# Mutating a nanobody against PqqD

The target is pyrroloquinoline quinone biosynthesis protein PqqD from Planctomycetota: MNFKKPKKKQKGIITQDIGDEVVLRNADQKTIHVLNTTARIIWDICDGEHTVEDMEHQLRERFSIPDNVNVLDDILNTLNTLSEKGMLEEL

The starting nanobody is: EVQLVESGGGLVQPGRSLTLSCAASGFTSSILYMGWYRQAPGKQRELVAAILRQYPGYADSVKGRFTISRDNAKNSIYLQMNSLRPEDTALYYCAAEVNFISPAYWGQGTQVTVSS

A model of the two together, with the target as the first chain:
Amino acid sequence: MNFKKPKKKQKGIITQDIGDEVVLRNADQKTIHVLNTTARIIWDICDGEHTVEDMEHQLRERFSIPDNVNVLDDILNTLNTLSEKGMLEEL
Amino acid sequence: EVQLVESGGGLVQPGRSLTLSCAASGFTSSILYMGWYRQAPGKQRELVAAILRQYPGYADSVKGRFTISRDNAKNSIYLQMNSLRPEDTALYYCAAEVNFISPAYWGQGTQVTVSS
Repeated sequence: MNFKKPKKKQKGIITQDIGDEVVLRNADQKTIHVLNTTARIIWDICDGEHTVEDMEHQLRERFSIPDNVNVLDDILNTLNTLSEKGMLEEL
Repeated sequence: EVQLVESGGGLVQPGRSLTLSCAASGFTSSILYMGWYRQAPGKQRELVAAILRQYPGYADSVKGRFTISRDNAKNSIYLQMNSLRPEDTALYYCAAEVNFISPAYWGQGTQVTVSS
């Protein structure tokens, strides 16, 4: 899936904080996904205004990750899972 | 089967040091992320320090005082806590994540109390 500016689905998502992790429920599709602490970083910037490159930048800054280390695959896998579970707006 | 076991907590005076250890066992795949979190009474649990792959990150409140390290051979992380303050008093938890997708694993915590 090609993501440009991923955006949280605006309706039908129920969010439950369980400390540093979050349970997302799509009531319409009856799907559930638990965001671990690293995925939550990505989810928190799924606002339709940030690119995947912006997400890479935020991860690299938070953990001082060198530019030659691949974090893109982790981000894309997260976004694909969220999309498959119906947590993201179609773009 | 999967276990995270914290150790090294205790009662110490302000200005002293402690080293926390977390040993991970029972994992069938490599661990992407390990980190230390803490929860003081009446407060939410907060990130202290974590290692994503081999790259550390720190909360602002502990930068310069705490150092996280990882020993891949022992599947363990450590938190060297220097210049401890009363506000560092908390239950310290170890967390591990095998990837961005799967839920985190959490230890049961080790208590650190900084008091005169």

The site on the target includes an acidic loop at Asp20 and Glu21, a polar stretch from Asn36 to Thr38, and a largely hydrophobic surface formed by Ile42, Leu59, Phe63, Ile65 and Val69. A neighboring helix carries Asp74, Thr78 and Thr81.

All structures here are predicted, and each change in binding is a computational model's assessment of them, not a measurement. Each mutant is compared with the parent sequence, the best design so far. Mutations are always in the nanobody, whose binding loops are CDR1 to CDR3, and numbering runs sequentially along each chain.

## 1. Gly57→Ser, Glu97→Gln, Ile101→Thr

In CDR2, Gly57 grazes the target's Arg62 and Phe63. In CDR3, Glu97 hydrogen-bonds to target Asn36, Thr37 and Thr38, and Ile101 rests on target Asn77 and Thr81. What does changing all three do?

Result: The mutant ranks far worse. Ser57 bonds to the target's Arg62 backbone and meets Phe63, but Gln97 bonds less extensively and Thr101 only skims the target. The cost cannot be assigned to any one mutation.

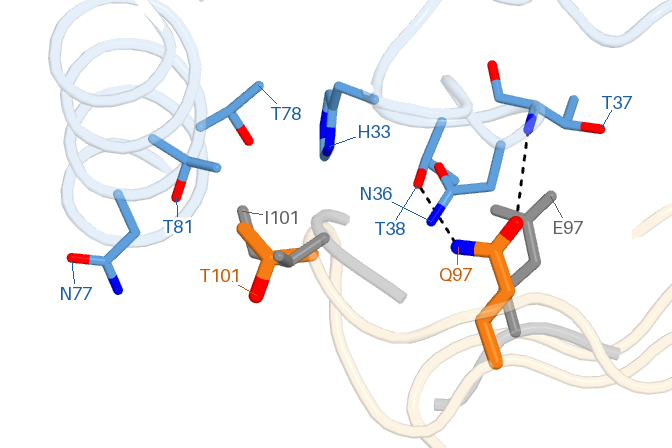
Glu97→Gln and Ile101→Thr, with old side chains gray, new ones orange, and target residues, including Asn36 and Thr81, blue. Throughout, dashed lines are the polar contacts of just the one model drawn; the description keeps to bonds found in a majority of the models.

## 2. Leu52→Met, Arg53→Lys, Pro103→Trp

In CDR2, Leu52 leans on target Phe63, while Arg53 forms a salt bridge with target Asp74 and bonds to the Asn70 backbone. Pro103 in CDR3 brushes target Glu21 and Asn36. How do two conservative swaps and a bulky one fare?

Result: By the model, this mutant is far less likely to bind. No reliable complex emerges, so contacts cannot explain why.

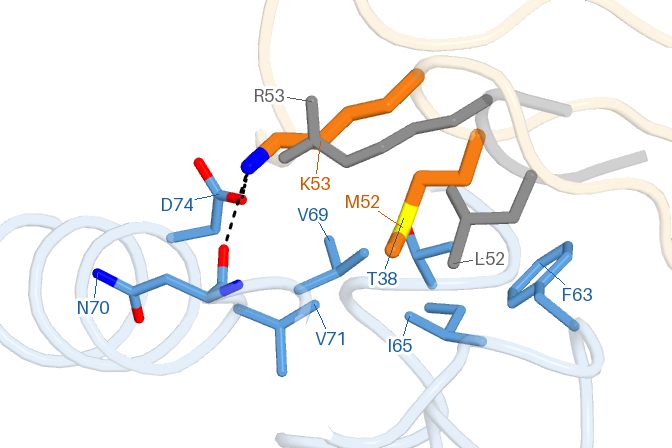
Leu52→Met and Arg53→Lys near target Phe63, Asn70 and Asp74.

## 3. Glu97→Gln, Ser102→Thr

Glu97 bonds to the target's polar stretch, and the backbone of Ser102, also in CDR3, bonds to target Asn36. What follows from removing a charge and adding a methyl group?

Result: The pair is predicted to boost binding, and the mutant becomes the parent sequence. Gln97 bonds to target Thr38 and the Thr37 backbone, and Thr102 keeps the existing backbone bond. The nanobody's Phe100 gains a backbone bond to target Thr38, although Arg53 loses its bond to target Asn70. A neutral amide may be easier to bury here than a carboxylate.

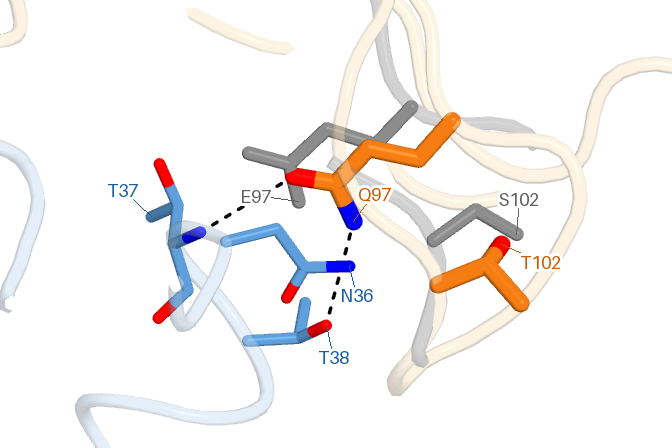
Glu97→Gln and Ser102→Thr beside target Asn36, Thr37 and Thr38.

## 4. Gln97→Glu

Gln97 lies against target Asn36 and bonds to the two threonines after it. What happens if the charge returns while Thr102 stays?

Result: The reversal ranks worse, which isolates a benefit from glutamine. Glu97 makes more hydrogen bonds, yet they probably fail to repay the cost of stripping water from a charged group.

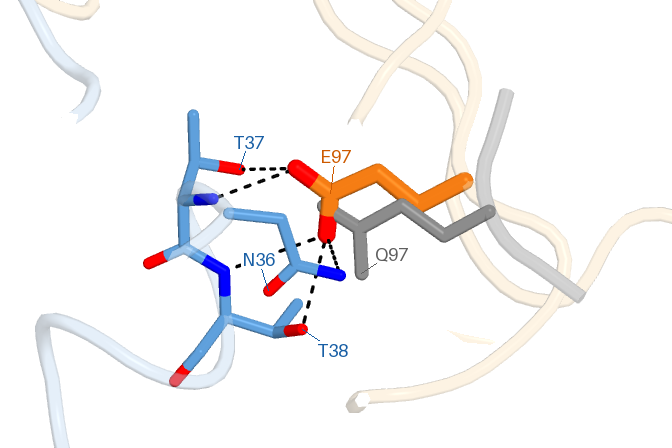
Gln97→Glu beside target Asn36, Thr37 and Thr38.

## 5. Ala50→Gly, Pro56→Leu

Both CDR2 residues make only glancing contact, Ala50 with target Phe63 and Pro56 with target Arg62 to Ser64. Does replacing them matter?

Result: These mutations are expected to hurt. Both positions remain marginal, and shifts elsewhere offer no clear explanation. Adding glycine and removing proline may leave the loop more flexible and costlier to order.

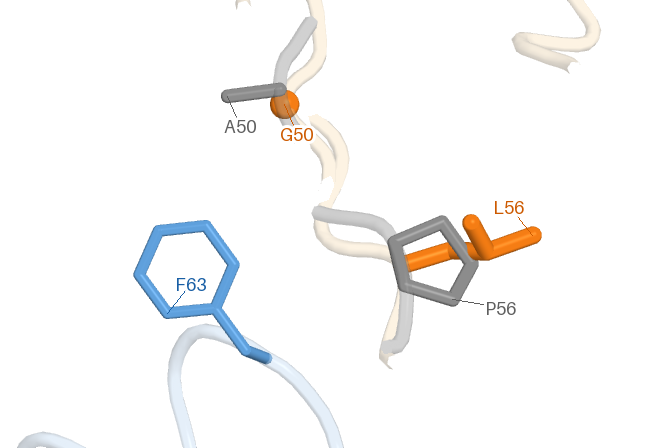
Pro56→Leu and Ala50→Gly near target Phe63.

## 6. Ile101→Thr

In this parent sequence, Ile101 sits against target His33, Thr78 and Thr81, and its backbone bonds to that histidine. How does a smaller, polar side chain do?

Result: It is predicted to diminish binding greatly. Thr101 rests only on target Asn77, and neighboring Phe100 loses its backbone bonds to target Thr38 and Ala39. Isoleucine seems to support this particular arrangement of CDR3.

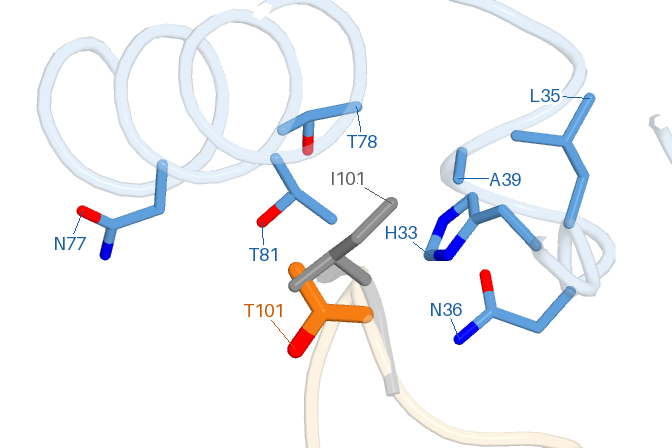
Ile101→Thr among target His33, Asn77, Thr78 and Thr81.

## 7. Leu52→Asn, Gly57→Trp, Ile101→Leu

Leu52 contacts target Phe63, Gly57 lies at that ring's fringe, and Ile101 touches target His33, Thr78 and Thr81. What comes of changing polarity, size and branching together?

Result: The mutant ranks far worse and cannot be placed confidently on the target. Lost hydrophobic contact or crowding could be responsible, but neither is tested alone.

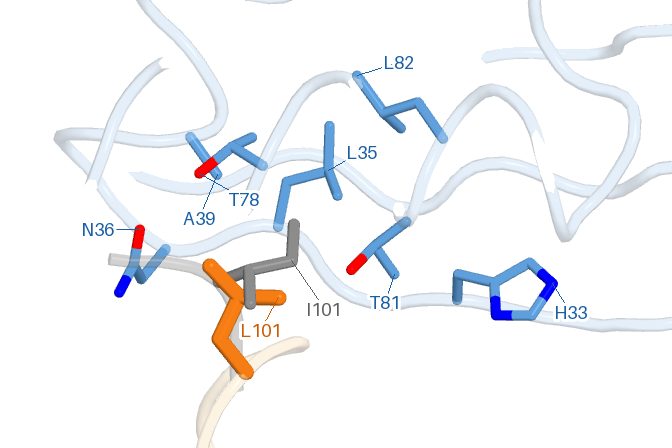
Ile101→Leu with target His33, Thr78 and Thr81.

## 8. Tyr33→Glu, Tyr55→Phe, Phe100→Pro

Tyr33 in CDR1 covers target Thr37, Thr38 and Phe63, and Tyr55 in CDR2 covers target Phe63, Ile65, Pro66 and Val69. Phe100 nestles among target Thr38, Ile42, Leu59 and Asp74. What is the effect of altering these aromatics?

Result: Binding becomes far less likely, by the model, and no dependable pose appears. Plausibly, losing two rings removes too much packing. Proline also lacks a backbone NH for hydrogen bonding.

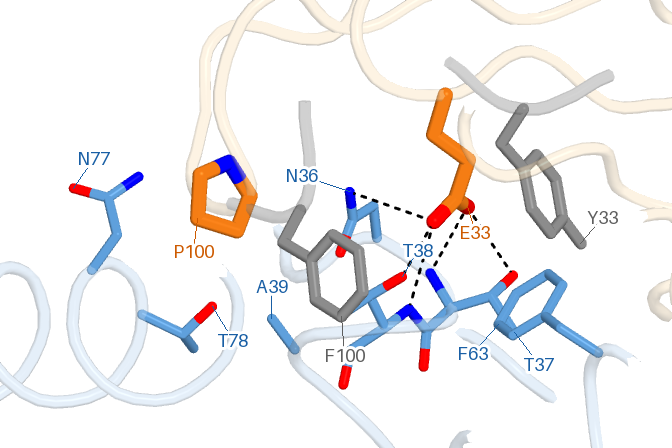
Phe100→Pro and Tyr33→Glu near target Asn36, Thr38 and Phe63.

## 9. Arg53→Asn, Phe100→Gln

Arg53 pairs with target Asp74, while Phe100 reaches the pocket lined by target Ile42 and Leu59. How do neutral amides compare?

Result: They are expected to hurt badly, and the binding geometry is uncertain. Giving up both a salt bridge and a hydrophobic anchor is a likely cause.

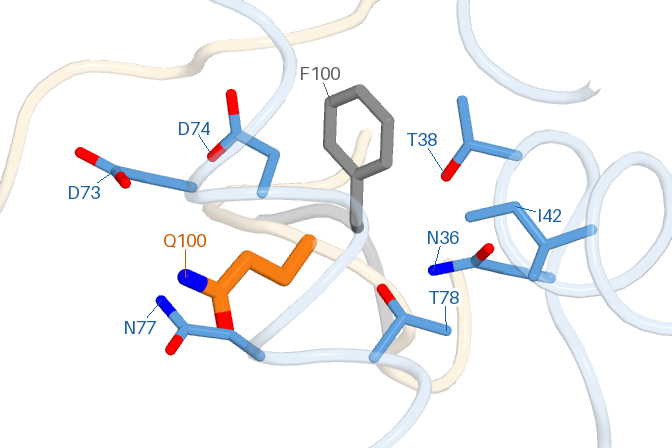
Phe100→Gln, laid onto the parent's pose, with target Thr38, Ile42 and Asp74.

## 10. Tyr33→Phe, Pro103→Thr

Tyr33 lies over target Thr37, Thr38 and Phe63, and Pro103 grazes target His33 and Val34. What happens without the tyrosine hydroxyl and the proline ring?

Result: Predicted binding diminishes sharply. Phe33 keeps the same partners, but Thr103 has no stable contact, and framework Arg45 loses its salt bridge to target Asp20. Either mutation might shift how the nanobody sits.

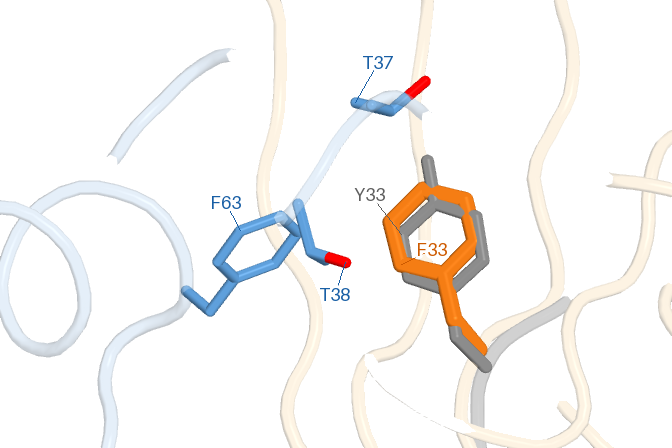
Tyr33→Phe against target Thr37, Thr38 and Phe63.

## 11. Tyr33→Asp, Ile101→Tyr

Tyr33 spans target Thr37, Thr38 and Phe63, while Ile101 meets target His33, Thr78 and Thr81. What if one position loses a ring and the other gains one?

Result: This mutant ranks far worse, with no trustworthy complex to inspect. A charge beside target Phe63 or excess bulk in CDR3 are possible reasons.

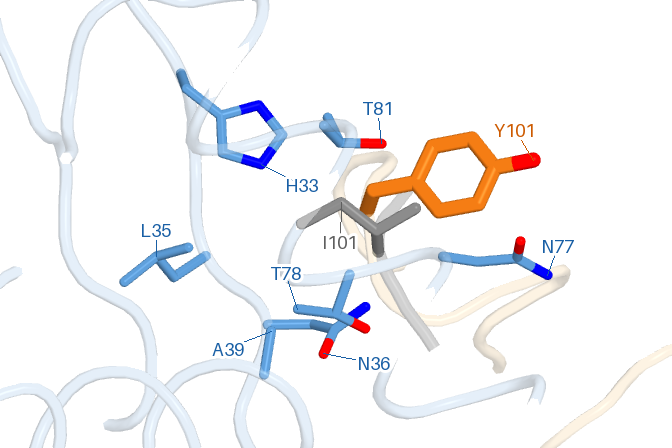
Ile101→Tyr near target His33, Thr78 and Thr81.

## 12. Arg53→Tyr

Arg53 makes a salt bridge with target Asp74. How does an uncharged aromatic perform in its place?

Result: The mutant is more likely to bind, by the model, and becomes the parent sequence. Tyr53 hydrogen-bonds to target Asp74 and lays its ring on Ile65, Val69 and Val71 nearby, apparently serving both the acid and the hydrophobic surface. The nanobody's Leu52 gains contact with target Thr38 and Ile65, while CDR3 loses backbone bonds to target His33, Thr38 and Ala39.

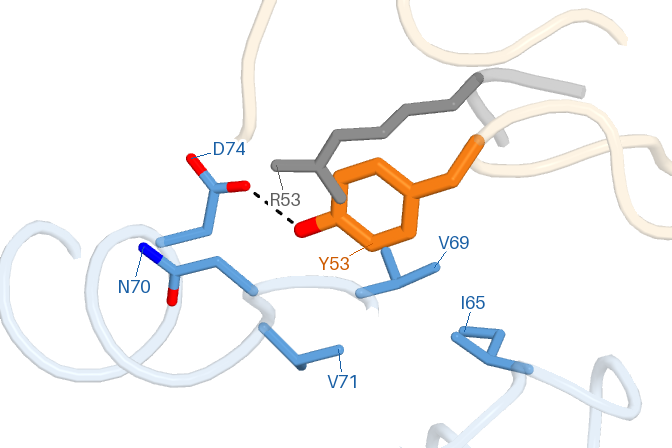
Arg53→Tyr with target Ile65, Val69, Val71 and Asp74.

## 13. Gln97→Thr, Thr102→Leu

Gln97 now bonds to target Asn36, Thr38 and the Thr37 backbone, and Thr102 bonds through its backbone to target Asn36. What does shortening the first and enlarging the second do?

Result: The pair is expected to hurt severely. Leu102 retains the backbone bond, but Thr97 merely touches target Asn36. Threonine is probably too short to reach glutamine's partners, though leucine may share the blame.

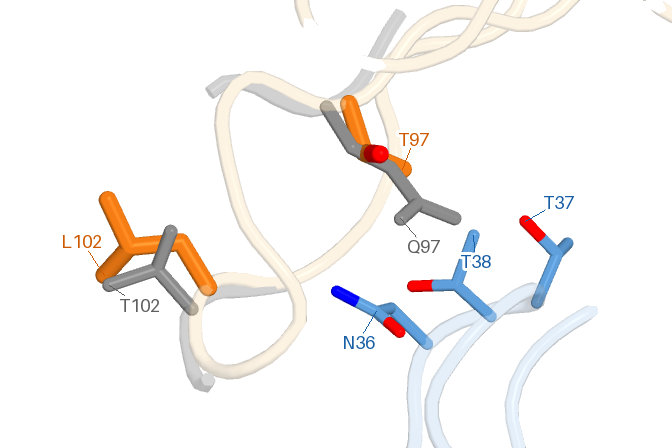
Gln97→Thr and Thr102→Leu beside target Asn36, Thr37 and Thr38.

## 14. Ile101→Thr

With Tyr53 in the parent sequence, Ile101 contacts target Asn77, Thr78 and Thr81. How does threonine fare in this setting?

Result: The ranking is essentially unchanged, and isoleucine stays. Thr101 again rests only on target Asn77. The backbone bonds lost in mutant 6 are already absent from this parent, which may explain why the same mutation now costs so little.

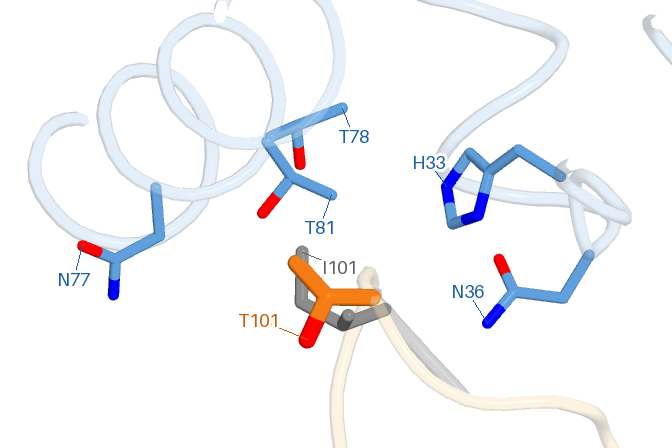
Ile101→Thr beside target Asn77, Thr78 and Thr81.

## 15. Phe100→Trp

Phe100 occupies the pocket between target Thr38, Ile42, Leu59 and Asp74. What does a larger ring do there?

Result: Tryptophan ranks far worse, despite adding contact with target Ala39 and a hydrogen bond to target Asp74. The nanobody's Tyr33, Leu52 and Ile101 all lose some packing, suggesting that the extra bulk displaces the surrounding interface.

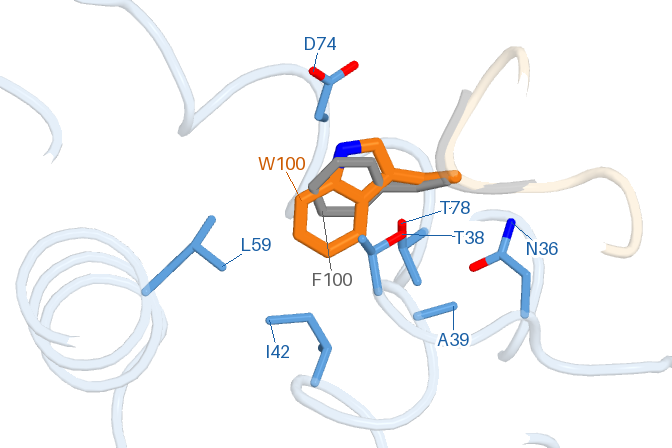
Phe100→Trp among target Ala39, Ile42, Leu59 and Asp74.

## 16. Tyr53→Phe, Pro103→Val

Tyr53 combines hydrophobic packing with a bond to target Asp74, and Pro103 now rests on target Val34. How do two nonpolar replacements compare?

Result: They are predicted to diminish binding greatly. Phe53 keeps the packing but loses the hydrogen bond, and Val103 makes no lasting contact. The hydroxyl, the proline or both may matter.

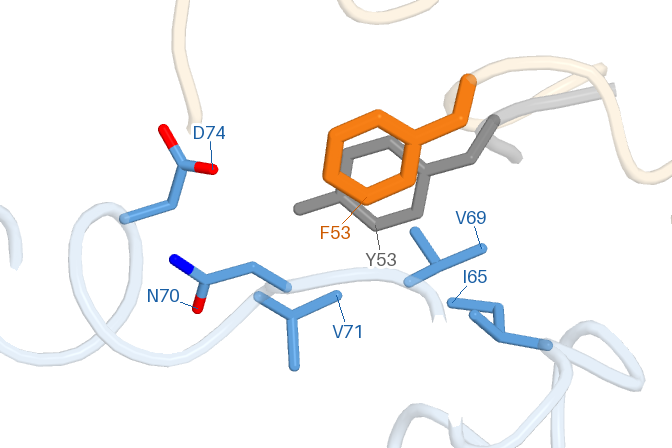
Tyr53→Phe with target Ile65, Val69, Val71 and Asp74.

## 17. Gln54→Gly, Gly57→Ser, Asn99→Ser

In CDR2, Gln54 has no consistent partner and Gly57 skims target Arg62 and Phe63. In CDR3, the Asn99 backbone bonds to target Asn36. What do small residues at all three positions do?

Result: Together they are expected to help, and all are carried forward. Ser57 and the unchanged Ala50 settle against target Phe63, Ser99 keeps the backbone bond, and Gly54 stays out of contact. Framework Arg45 gains a salt bridge to target Glu21. Closer seating around Phe63 may outweigh contacts lost along the polar stretch, but no single mutation can be credited.

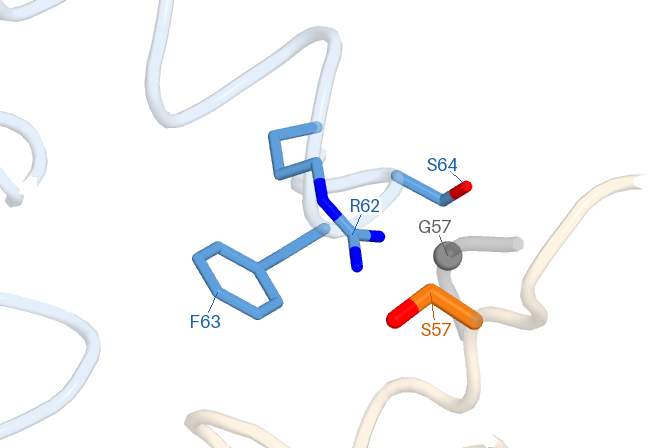
Gly57→Ser beside target Arg62, Phe63 and Ser64.

## 18. Tyr53→Gln, Ser57→Tyr

Tyr53 engages target Ile65, Val69, Val71 and Asp74, while Ser57 touches target Phe63. What happens when the tyrosine moves along CDR2?

Result: The mutant is less likely to bind, by the model. Tyr57 lies on target Arg62 and Phe63, but Gln53 hardly engages, and Phe100 loses contact with target Val71 and Ile75. The new ring apparently does not compensate for the old one.

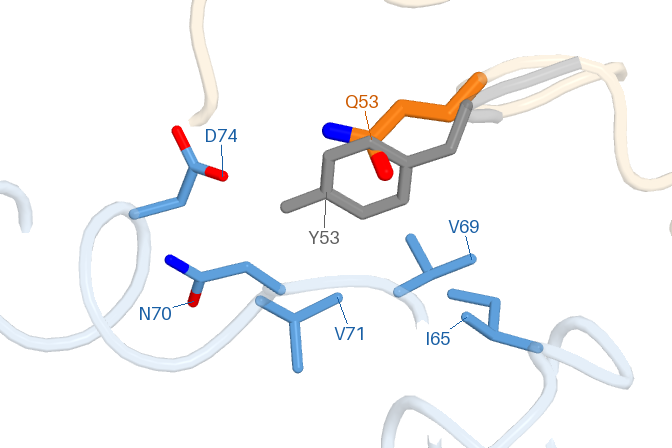
Tyr53→Gln near target Ile65, Val69, Val71 and Asp74.

## What this target wants from a binder

Mutant 17 is the best overall, ranking far better than the start with a confidently predicted interface. It carries Arg53→Tyr, Gln54→Gly, Gly57→Ser, Glu97→Gln, Asn99→Ser and Ser102→Thr.

Its sequence is: EVQLVESGGGLVQPGRSLTLSCAASGFTSSILYMGWYRQAPGKQRELVAAILYGYPSYADSVKGRFTISRDNAKNSIYLQMNSLRPEDTALYYCAAQVSFITPAYWGQGTQVTVSS

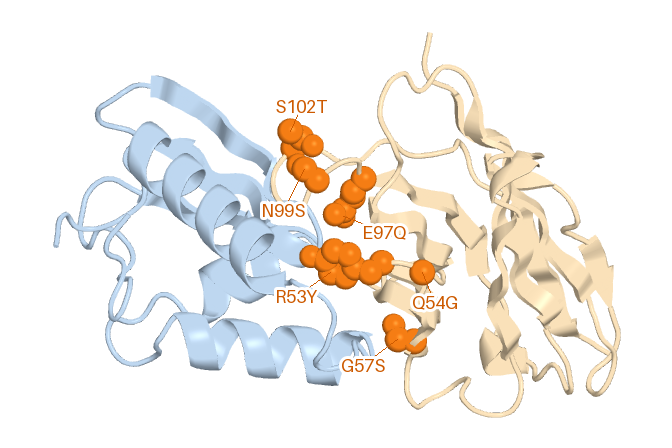
The final complex, with the target pale blue, the nanobody pale orange, and side chains that differ from the start as orange spheres.

The predictions favor covering the target's hydrophobic surface, from Phe63 to Val71, with nanobody Tyr33, Leu52, Tyr53 and Tyr55. Position 53 does best with a ring that can also hydrogen-bond to target Asp74. In CDR3, they favor phenylalanine at 100 for the pocket and neutral glutamine at 97 for the polar stretch, while the backbones of residues 99, 100 and 102 hold target Asn36. Isoleucine is the safer choice at 101, though its value depends on the rest of the sequence. Framework Tyr37, Arg45 and Trp106 meet the target's acidic loop, but no mutant tests them.

The predictions argue against a negative charge at 97 and tryptophan at 100, even though both add hydrogen bonds. Mutants that replace Tyr33, Leu52 or Pro103 also rank far worse, but each carries other mutations, so the case for keeping those residues is less certain.